# Side-chain recognition between a minibinder and 5-formyltetrahydrofolate cyclo-ligase

The target was 5-formyltetrahydrofolate cyclo-ligase from Flavobacteriales.

Target sequence: MLKAELRKKYMQQRKALSRDEAFLLSEKIFHNFITYFSPHAGQKIHIFVPIEKFNEIDTRIFIKYFLAQNIRVYVPKVVGNQLINIEVFNDSVFEMNSWGISEPVSNEDSGEVEFHYVITPLLYCDRNGNRVGYGKGFYDGLFQSISPATKKIGVNYFDPDDSIDDVWENDIPLDYLVTPTEILSFLSGFE

Starting minibinder: DDDDRLMELAIQLSELDEKNRVKMTPTSVMDFVAKNPEAMEIKQQMQGLVGGNDEAFLAIILLH

A model of the two together, with the target as the first chain:
Amino acid sequence: MLKAELRKKYMQQRKALSRDEAFLLSEKIFHNFITYFSPHAGQKIHIFVPIEKFNEIDTRIFIKYFLAQNIRVYVPKVVGNQLINIEVFNDSVFEMNSWGISEPVSNEDSGEVEFHYVITPLLYCDRNGNRVGYGKGFYDGLFQSISPATKKIGVNYFDPDDSIDDVWENDIPLDYLVTPTEILSFLSGFE
Amino acid sequence: DDDDRLMELAIQLSELDEKNRVKMTPTSVMDFVAKNPEAMEIKQQMQGLVGGNDEAFLAIILLH
């Protein structure tokens, strides 16, 4: 299928989930992530803040847990003409912007560019780790510049079932996909 | 329904950006929108649904 067809298909499937179903599935994704990766105190995690209007995976479950475990949490924000990473703390204040997107009130650029995990938003990810999102944006740039040791992790409600016909040569695949039922590794070797 | 329409418009703009090989930075997206009537129309429809400023628009397009 083309990326355009996949966006329409999986947006429709995402919209078909009730809020309660989406939360339950988000808890399962969270549990699978924690069990498999076992993140620990002092590690640095980059994670998106969910757009509730789009029924995105409820990463607030992840953020709350990470902060409670003394894991350092960073969320992306657009400030003026820049994409910055804001460090989040237990006392951080979040507000809805004018489009109903929750974001930290702080505009303080952490300057952090290296992470142990990057938890990546998407509409679809295939069995080769190729992701389809609303756009390519921040994550394509981030993945080109970060350490190979950083784990690039997608989260989705749905298991991969479709092929992507229009993958670009310069697309950087994810390392893992976490769903409510499984974790897929796209890492092909140890070299 | 307004949330559904917003998602559809965000996807339409993402597909237009890909077709035109737009570099996905705040500056490049805003320059593309300013120079492309179809992209500008999509952005204006999105702002008509929810209001808001360019930072909020860019957050949807770049961070999700």
């Amino acid at each position: 299928m083309l990326k355009a067809e996949l966006r329409k298909k999986y947006m429709q499937q995402r919209k078909a989930l009730s809020r309660d179903e989406a939360f339950l599935l988000s808890e399962k994704i969270f549990h699978n992530f924690i069990t498999y990766f076992s993140p620990h105190a002092g590690q640095k995690i980059h994670i998106f803040v969910p757009i509730e209007k789009f029924n995105e995976i409820d990463t607030r479950i992840f953020i709350k847990y990470f902060l409670a475990q003394n894991i350092r949490v960073y969320v992306p924000k657009v400030v003026g003409n820049q994409l910055i990473n804001i460090e989040v703390f237990n006392d951080s204040v979040f507000e809805m912007n004018s489009w109903g997107i929750s974001e930290p009130v702080s505009n303080e650029d952490s300057g952090e560019v290296e992470f142990h995990y990057v938890i990546t938003p998407l509409l679809y990810c295939d069995r080769n780790g190729n992701r389809v999102g609303y756009g390519k944006g921040f994550y394509d740039g981030l993945f080109q510049s970060i350490s190979p040791a950083t784990k690039k992790i997608g989260v989705n409600y749905f298991d991969p079932d479709d092929s992507i016909d229009d993958v670009w040569e310069n697309d950087i695949p994810l390392d893992y996909l976490v769903t409510p039922t499984e974790i897929l590794s796209f890492l092909s070797g140890f070299e | 329904d307004d949330d559904d329409r917003l998602m559809e418009l965000a996807i339409q703009l993402s597909e237009l950006d890909e077709k035109n090989r737009v570099k996905m930075t705040p500056t490049s997206v805003m320059d593309f929108v300013a120079k492309n009537p179809e992209a500008m129309e999509i952005k204006q429809q999105m702002q008509g649904l929810v209001g808001g400023n360019d930072e909020a628009f860019l957050a949807i397009i770049l961070l999700h």

All structures and changes in binding described here were computed predictions, and none was checked by experiment.

## 1. E18N+P26S+Q47L

The modelled interaction weakened with E18N+P26S+Q47L, leaving the starting design as the current lead. Binder Glu18 had formed salt bridges with target Lys3 and Arg7, which the shorter, neutral asparagine only grazed. Ser26 hydrogen-bonded to the backbone of target Asn81 but gave up proline's contacts with target Gln82 and Leu83. Leu47 still lay against target Trp99.

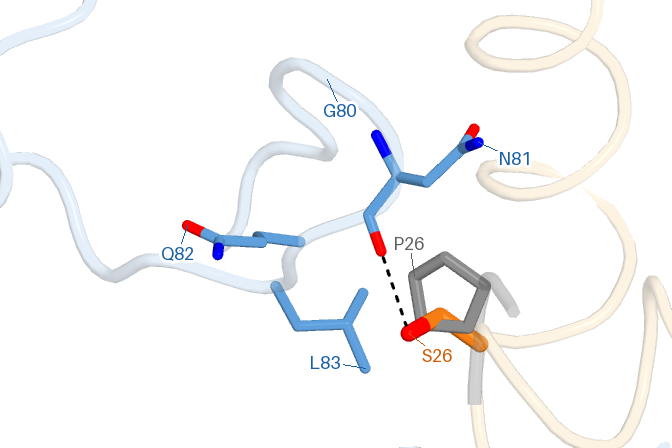
P26S beside target Asn81, Gln82 and Leu83, with the old side chain gray, the new one orange and target residues blue. Each close-up shows one of several predicted models, with close polar atoms joined by dashes; the text follows the consensus of the predictions, so the two can differ.

## 2. E8I+L58R+L62E

E8I+L58R+L62E gave a weaker modelled interaction. Binder Ile8 settled against target Met11, Arg58 bonded to the backbone of target Asn81, and Glu62 kept leucine's contacts. However, binder Pro26 lost target Asn81 and Gln82. That loss, or placing a charge against the target's nonpolar Leu83, may have outweighed the gains.

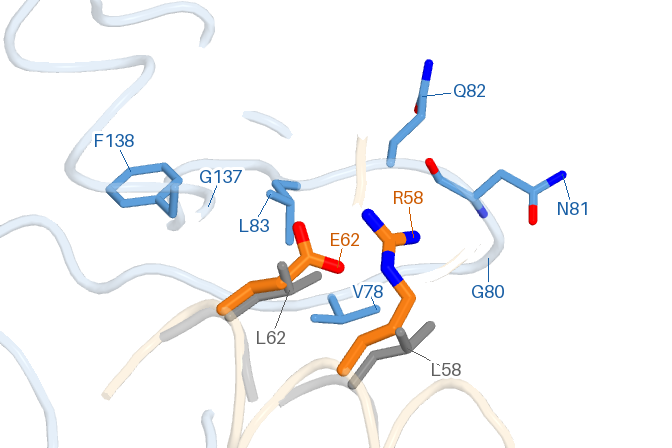
L62E and L58R with target Val78, Asn81, Leu83 and Phe138.

## 3. P26I+N53S+F57Y

With P26I+N53S+F57Y, the predicted interaction became weaker. Binder Ile26 touched target Val78 in place of Leu83, the backbone hydrogen bond from position 53 moved from target Ser98 to Trp99, and Tyr57 stayed on that tryptophan. Binder Glu55 also lost its hold on target Val79 and Gly80, suggesting a poorer fit along this loop.

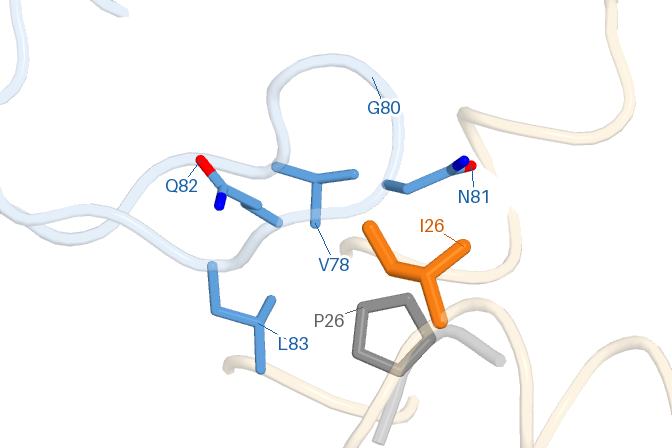
P26I with target Val78, Asn81, Gln82 and Leu83.

## 4. P26K+A56K

P26K+A56K weakened the modelled interaction. Binder Lys56 gained a salt bridge with target Glu103, but Lys26 found no stable partner where proline had rested on target Asn81, Gln82 and Leu83. A flexible, charged chain was probably a poor substitute for the compact ring.

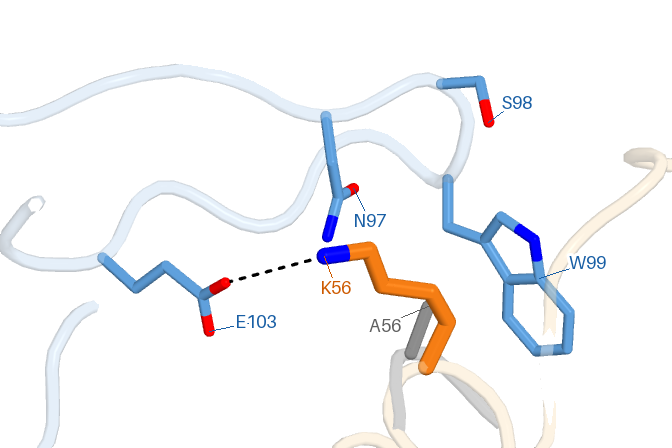
A56K with target Asn97, Trp99 and Glu103.

## 5. M7E+R21W

The modelled interaction grew stronger with M7E+R21W, and this mutant became the current lead. Like methionine, binder Glu7 touched target Met11 and Phe54, but it added salt bridges to target Arg14 and Lys15 and a hydrogen bond to target Tyr134. Binder position 21 switched from target Trp168 to Lys136. Charge pairing at position 7 was a plausible cause, although neither mutation was tested alone.

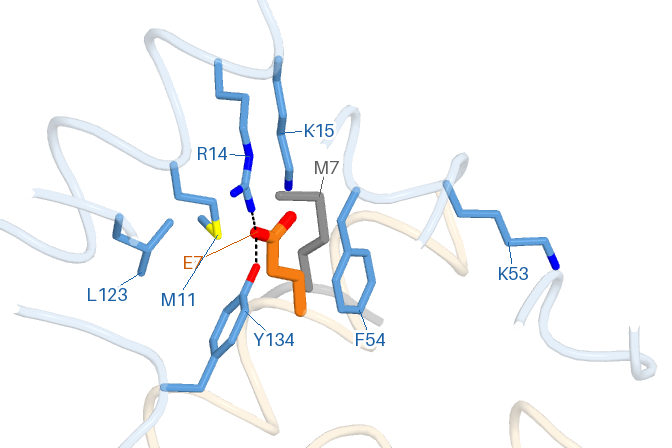
M7E with target Met11, Arg14, Lys15, Phe54 and Tyr134.

## 6. L6I+E18R

L6I+E18R made the predicted interaction weaker than that of the current lead. Binder Ile6 preserved the contacts with target Phe54 and Trp99. Arg18, however, replaced glutamate's salt bridges with a positive charge near target Lys3, Arg7 and Lys136, making repulsion the likely explanation.

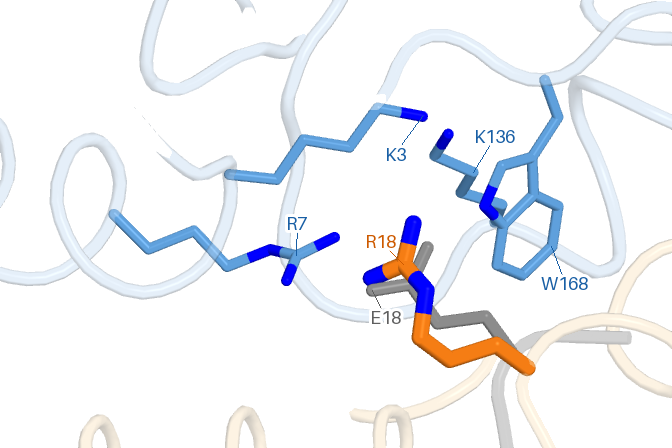
E18R with target Lys3, Arg7, Lys136 and Trp168.

## 7. E7L+V50R+L63E

A weaker modelled interaction followed E7L+V50R+L63E. Binder Leu7 retained the nonpolar contacts but could not form glutamate's salt bridges or hydrogen bond. Arg50 approached target Lys53, while Glu63 approached target Glu103 and lost target Phe138. Each mutation thus removed an attraction or brought like charges together, and any could have contributed.

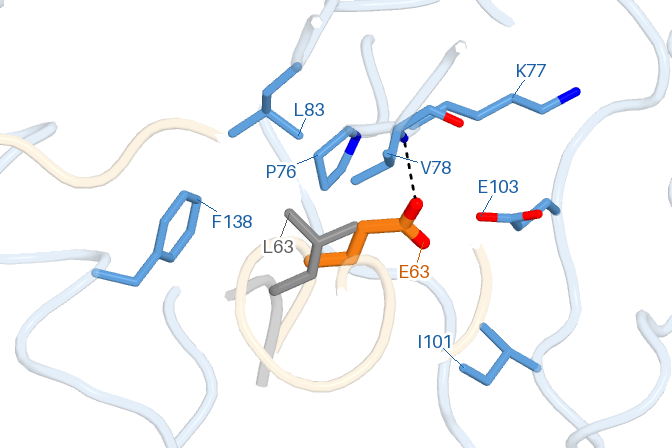
L63E with target Pro76, Lys77, Val78, Glu103 and Phe138.

## 8. K19N+A56K

K19N+A56K left the modelled interaction about the same and was not kept. Binder Asn19 touched target Trp168 as lysine had, and Lys56 again paired with target Glu103 without evident benefit. This pointed to P26K as the liability in mutant 4, although the backgrounds differed.

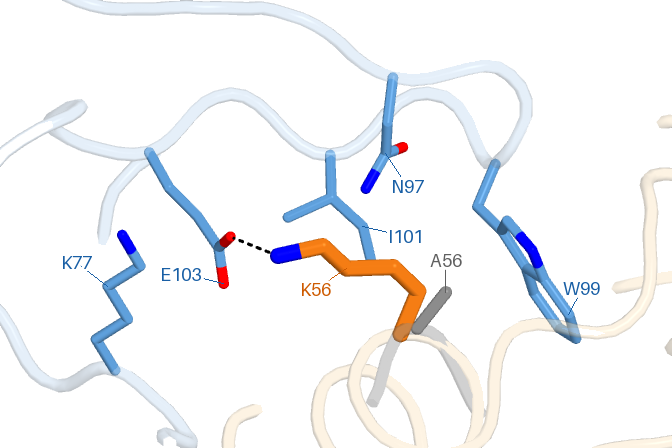
A56K with target Lys77, Asn97, Trp99 and Glu103.

## 9. D17L+K19E

D17L+K19E strengthened the modelled interaction and became the current lead. Binder position 17 had no persistent target contact before or after, and position 19 lost its contact with target Trp168. Elsewhere, binder Ala10 gained target Tyr134 and binder Leu63 gained target Leu83, while other contacts lapsed. Direct contacts did not explain the improvement.

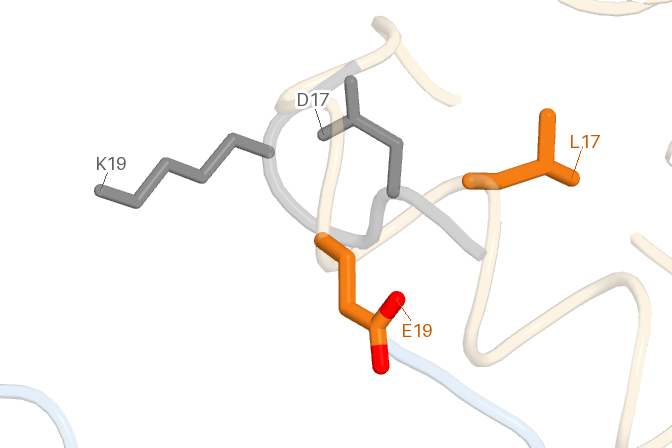
K19E and D17L, with the old binder laid onto the new pose and no target residue near enough to draw.

## 10. I11Y+L62F

The predicted interaction became far weaker with I11Y+L62F. Binder Tyr11 lost isoleucine's contact with target Met11. Phe62 remained against target Leu83 but lacked the main-chain hydrogen bond to target Phe138. One or both aromatic rings were probably too bulky for sites that had accommodated branched aliphatic chains.

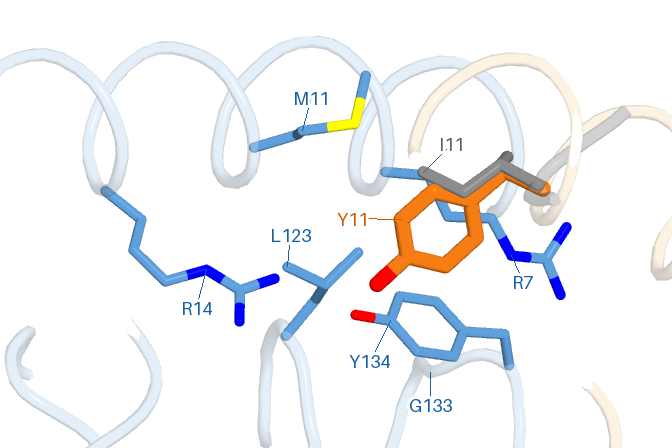
I11Y with target Arg7, Met11 and Tyr134.

## 11. E18M+I61F

E18M+I61F produced a weaker modelled interaction. Binder Met18 lay against target Arg7 but could not replace the salt bridge to it, and Phe61, like isoleucine, only skimmed the target. New contacts elsewhere with target Tyr134 apparently did not compensate, consistent with a need for negative charge at binder position 18.

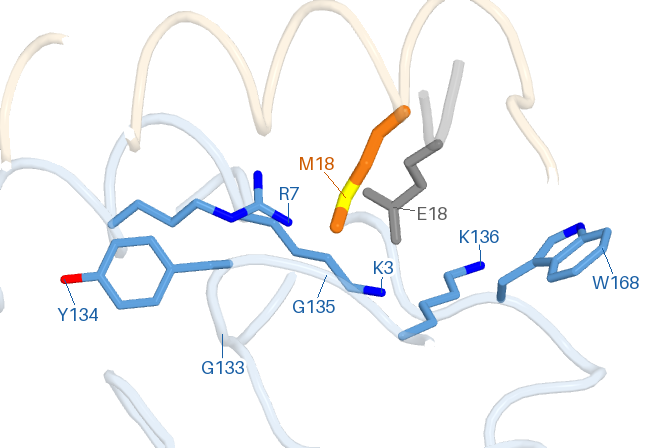
E18M with target Lys3, Arg7 and Gly135.

## 12. E15D+W21R+V50A

With E15D+W21R+V50A, the modelled interaction was essentially unchanged, and the current lead stood. Binder Asp15 preserved the salt bridge to target Arg7. Arg21 reached target Trp168, whereas tryptophan had by now lost any steady partner. Ala50 stayed on target Trp99 and added a backbone hydrogen bond to target Ser98. Conserving charge and packing may have made these changes tolerable.

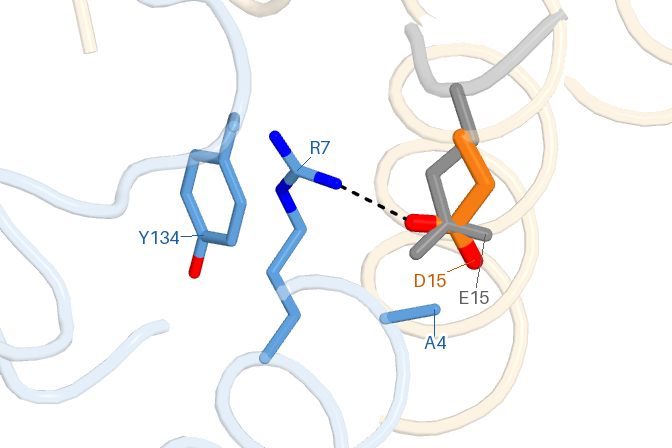
E15D with target Ala4, Arg7 and Tyr134.

## 13. S14G+W21R+V50A

S14G+W21R+V50A made the modelled interaction stronger and was carried forward. Binder Gly14 only brushed target Tyr134, where serine had packed; Arg21 regained target Trp168, and Ala50 kept target Trp99. Binder Glu18 recovered its salt bridge to target Lys3, and binder Leu63 gained a backbone hydrogen bond to target Tyr139. Comparison with mutant 12 suggested that introducing Gly14, retaining Glu15, or both made the difference.

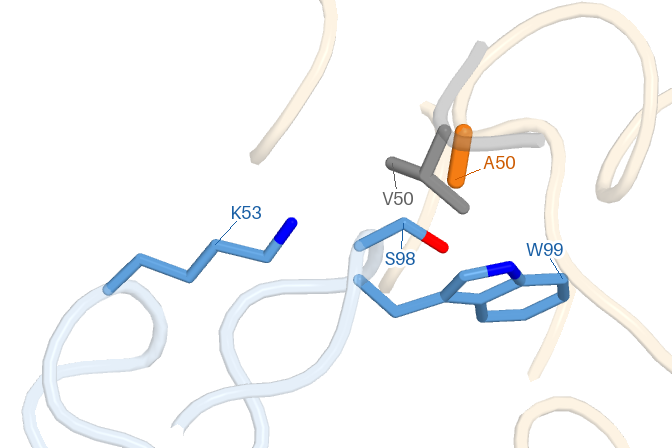
V50A with target Lys53, Ser98 and Trp99.

## 14. D3S+E7P+E55D

The modelled interaction weakened under D3S+E7P+E55D. Binder Ser3 lost the salt bridge to target Lys53, and Pro7 lost the bonds to target Arg14 and Tyr134. Proline may also have distorted the first helix. Binder Asp55 still bonded to the backbone of target Gly80 and seemed a less likely cause.

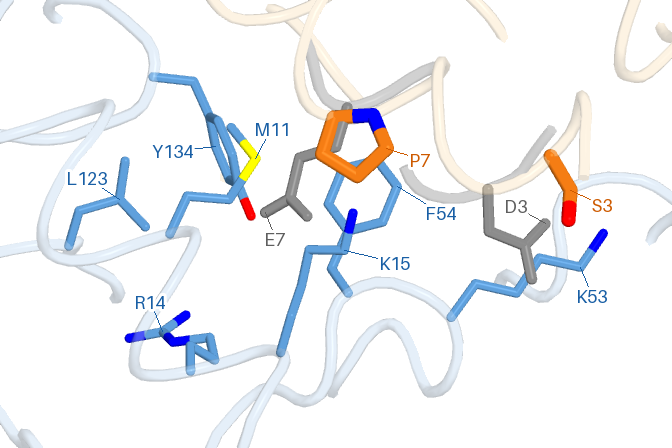
E7P and D3S with target Arg14, Lys53, Phe54 and Tyr134.

## 15. D4E+E15W+I60Y

D4E+E15W+I60Y left the predicted interaction much weaker. Despite keeping its charge, binder position 4 lost its salt bridge to target Lys15. Trp15 forfeited the bridge to target Arg7, and the larger Tyr60 no longer touched target Tyr134. Binder Leu6, Glu7 and Glu8 also lost contacts, suggesting that added bulk had unseated the first helix.

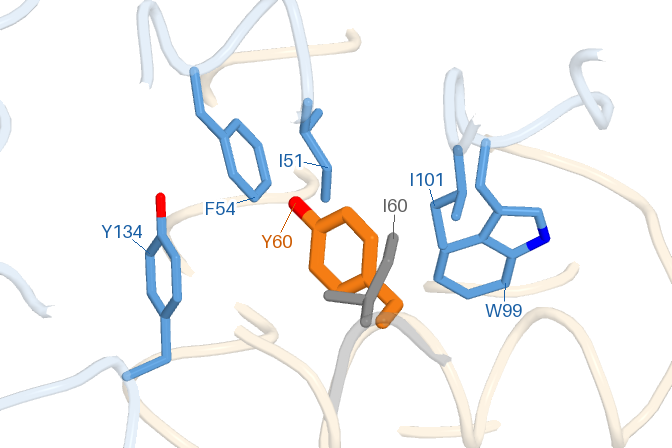
I60Y with target Phe54, Trp99, Ile101 and Tyr134.

## 16. R21L+L58D

R21L+L58D weakened the modelled interaction. Binder Leu21 still touched target Trp168, but Asp58 scarcely reached target Val78, a nonpolar partner presumably better served by leucine. The bonds from binder Glu18 to target Lys3 and from binder Leu63 to target Tyr139 also disappeared.

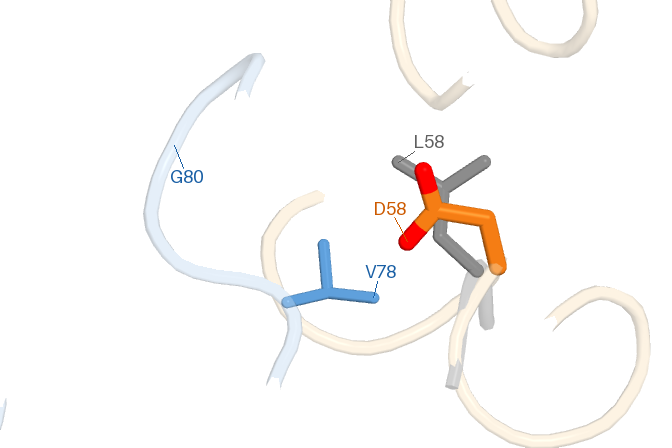
L58D with target Val78 and Gly80.

## The resulting design

Mutant 13 was the best overall, with a far stronger predicted interaction than the starting design. It carried M7E+S14G+D17L+K19E+V50A, position 21 having returned to arginine.

Final sequence: DDDDRLEELAIQLGELLEENRVKMTPTSVMDFVAKNPEAMEIKQQMQGLAGGNDEAFLAIILLH

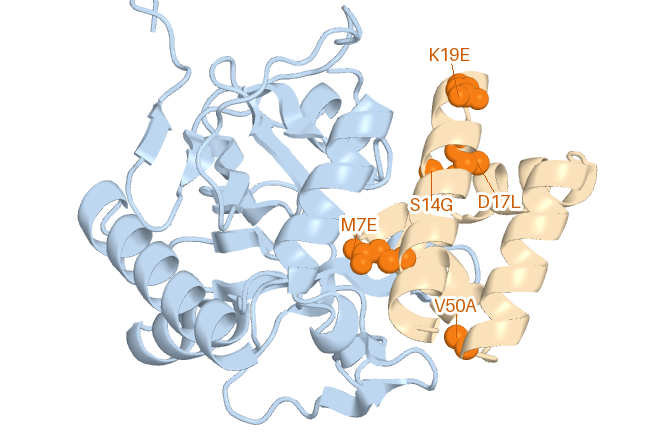
The final complex, with the target pale blue, the binder pale orange and side chains that differ from the start as orange spheres.

## What this target wants from a binder

Because mutations always came in groups, preferences at single positions remained inferences. The predictions favored an acidic face on the binder's first helix: Asp3 for target Lys53, Asp4 for target Lys15, Glu7 for target Arg14 and Tyr134, Glu15 for target Arg7, and Glu18 for target Lys3 and Arg7.

They also favored aliphatic side chains at binder Ile11, Leu58, Ile60, Leu62 and Leu63, with Pro26 against target Asn81, Gln82 and Leu83. Target Trp99 anchored a cluster that included binder Leu6, Met46, Phe57 and Ile60, and alanine sufficed there at positions 50 and 56.

The predictions argued against removing the negative charge at binder positions 7 or 18, replacing Pro26, or placing charges at positions 50, 58, 62 and 63. The largest predicted losses came in mutants that put aromatic rings at binder positions 11 and 62, or 15 and 60.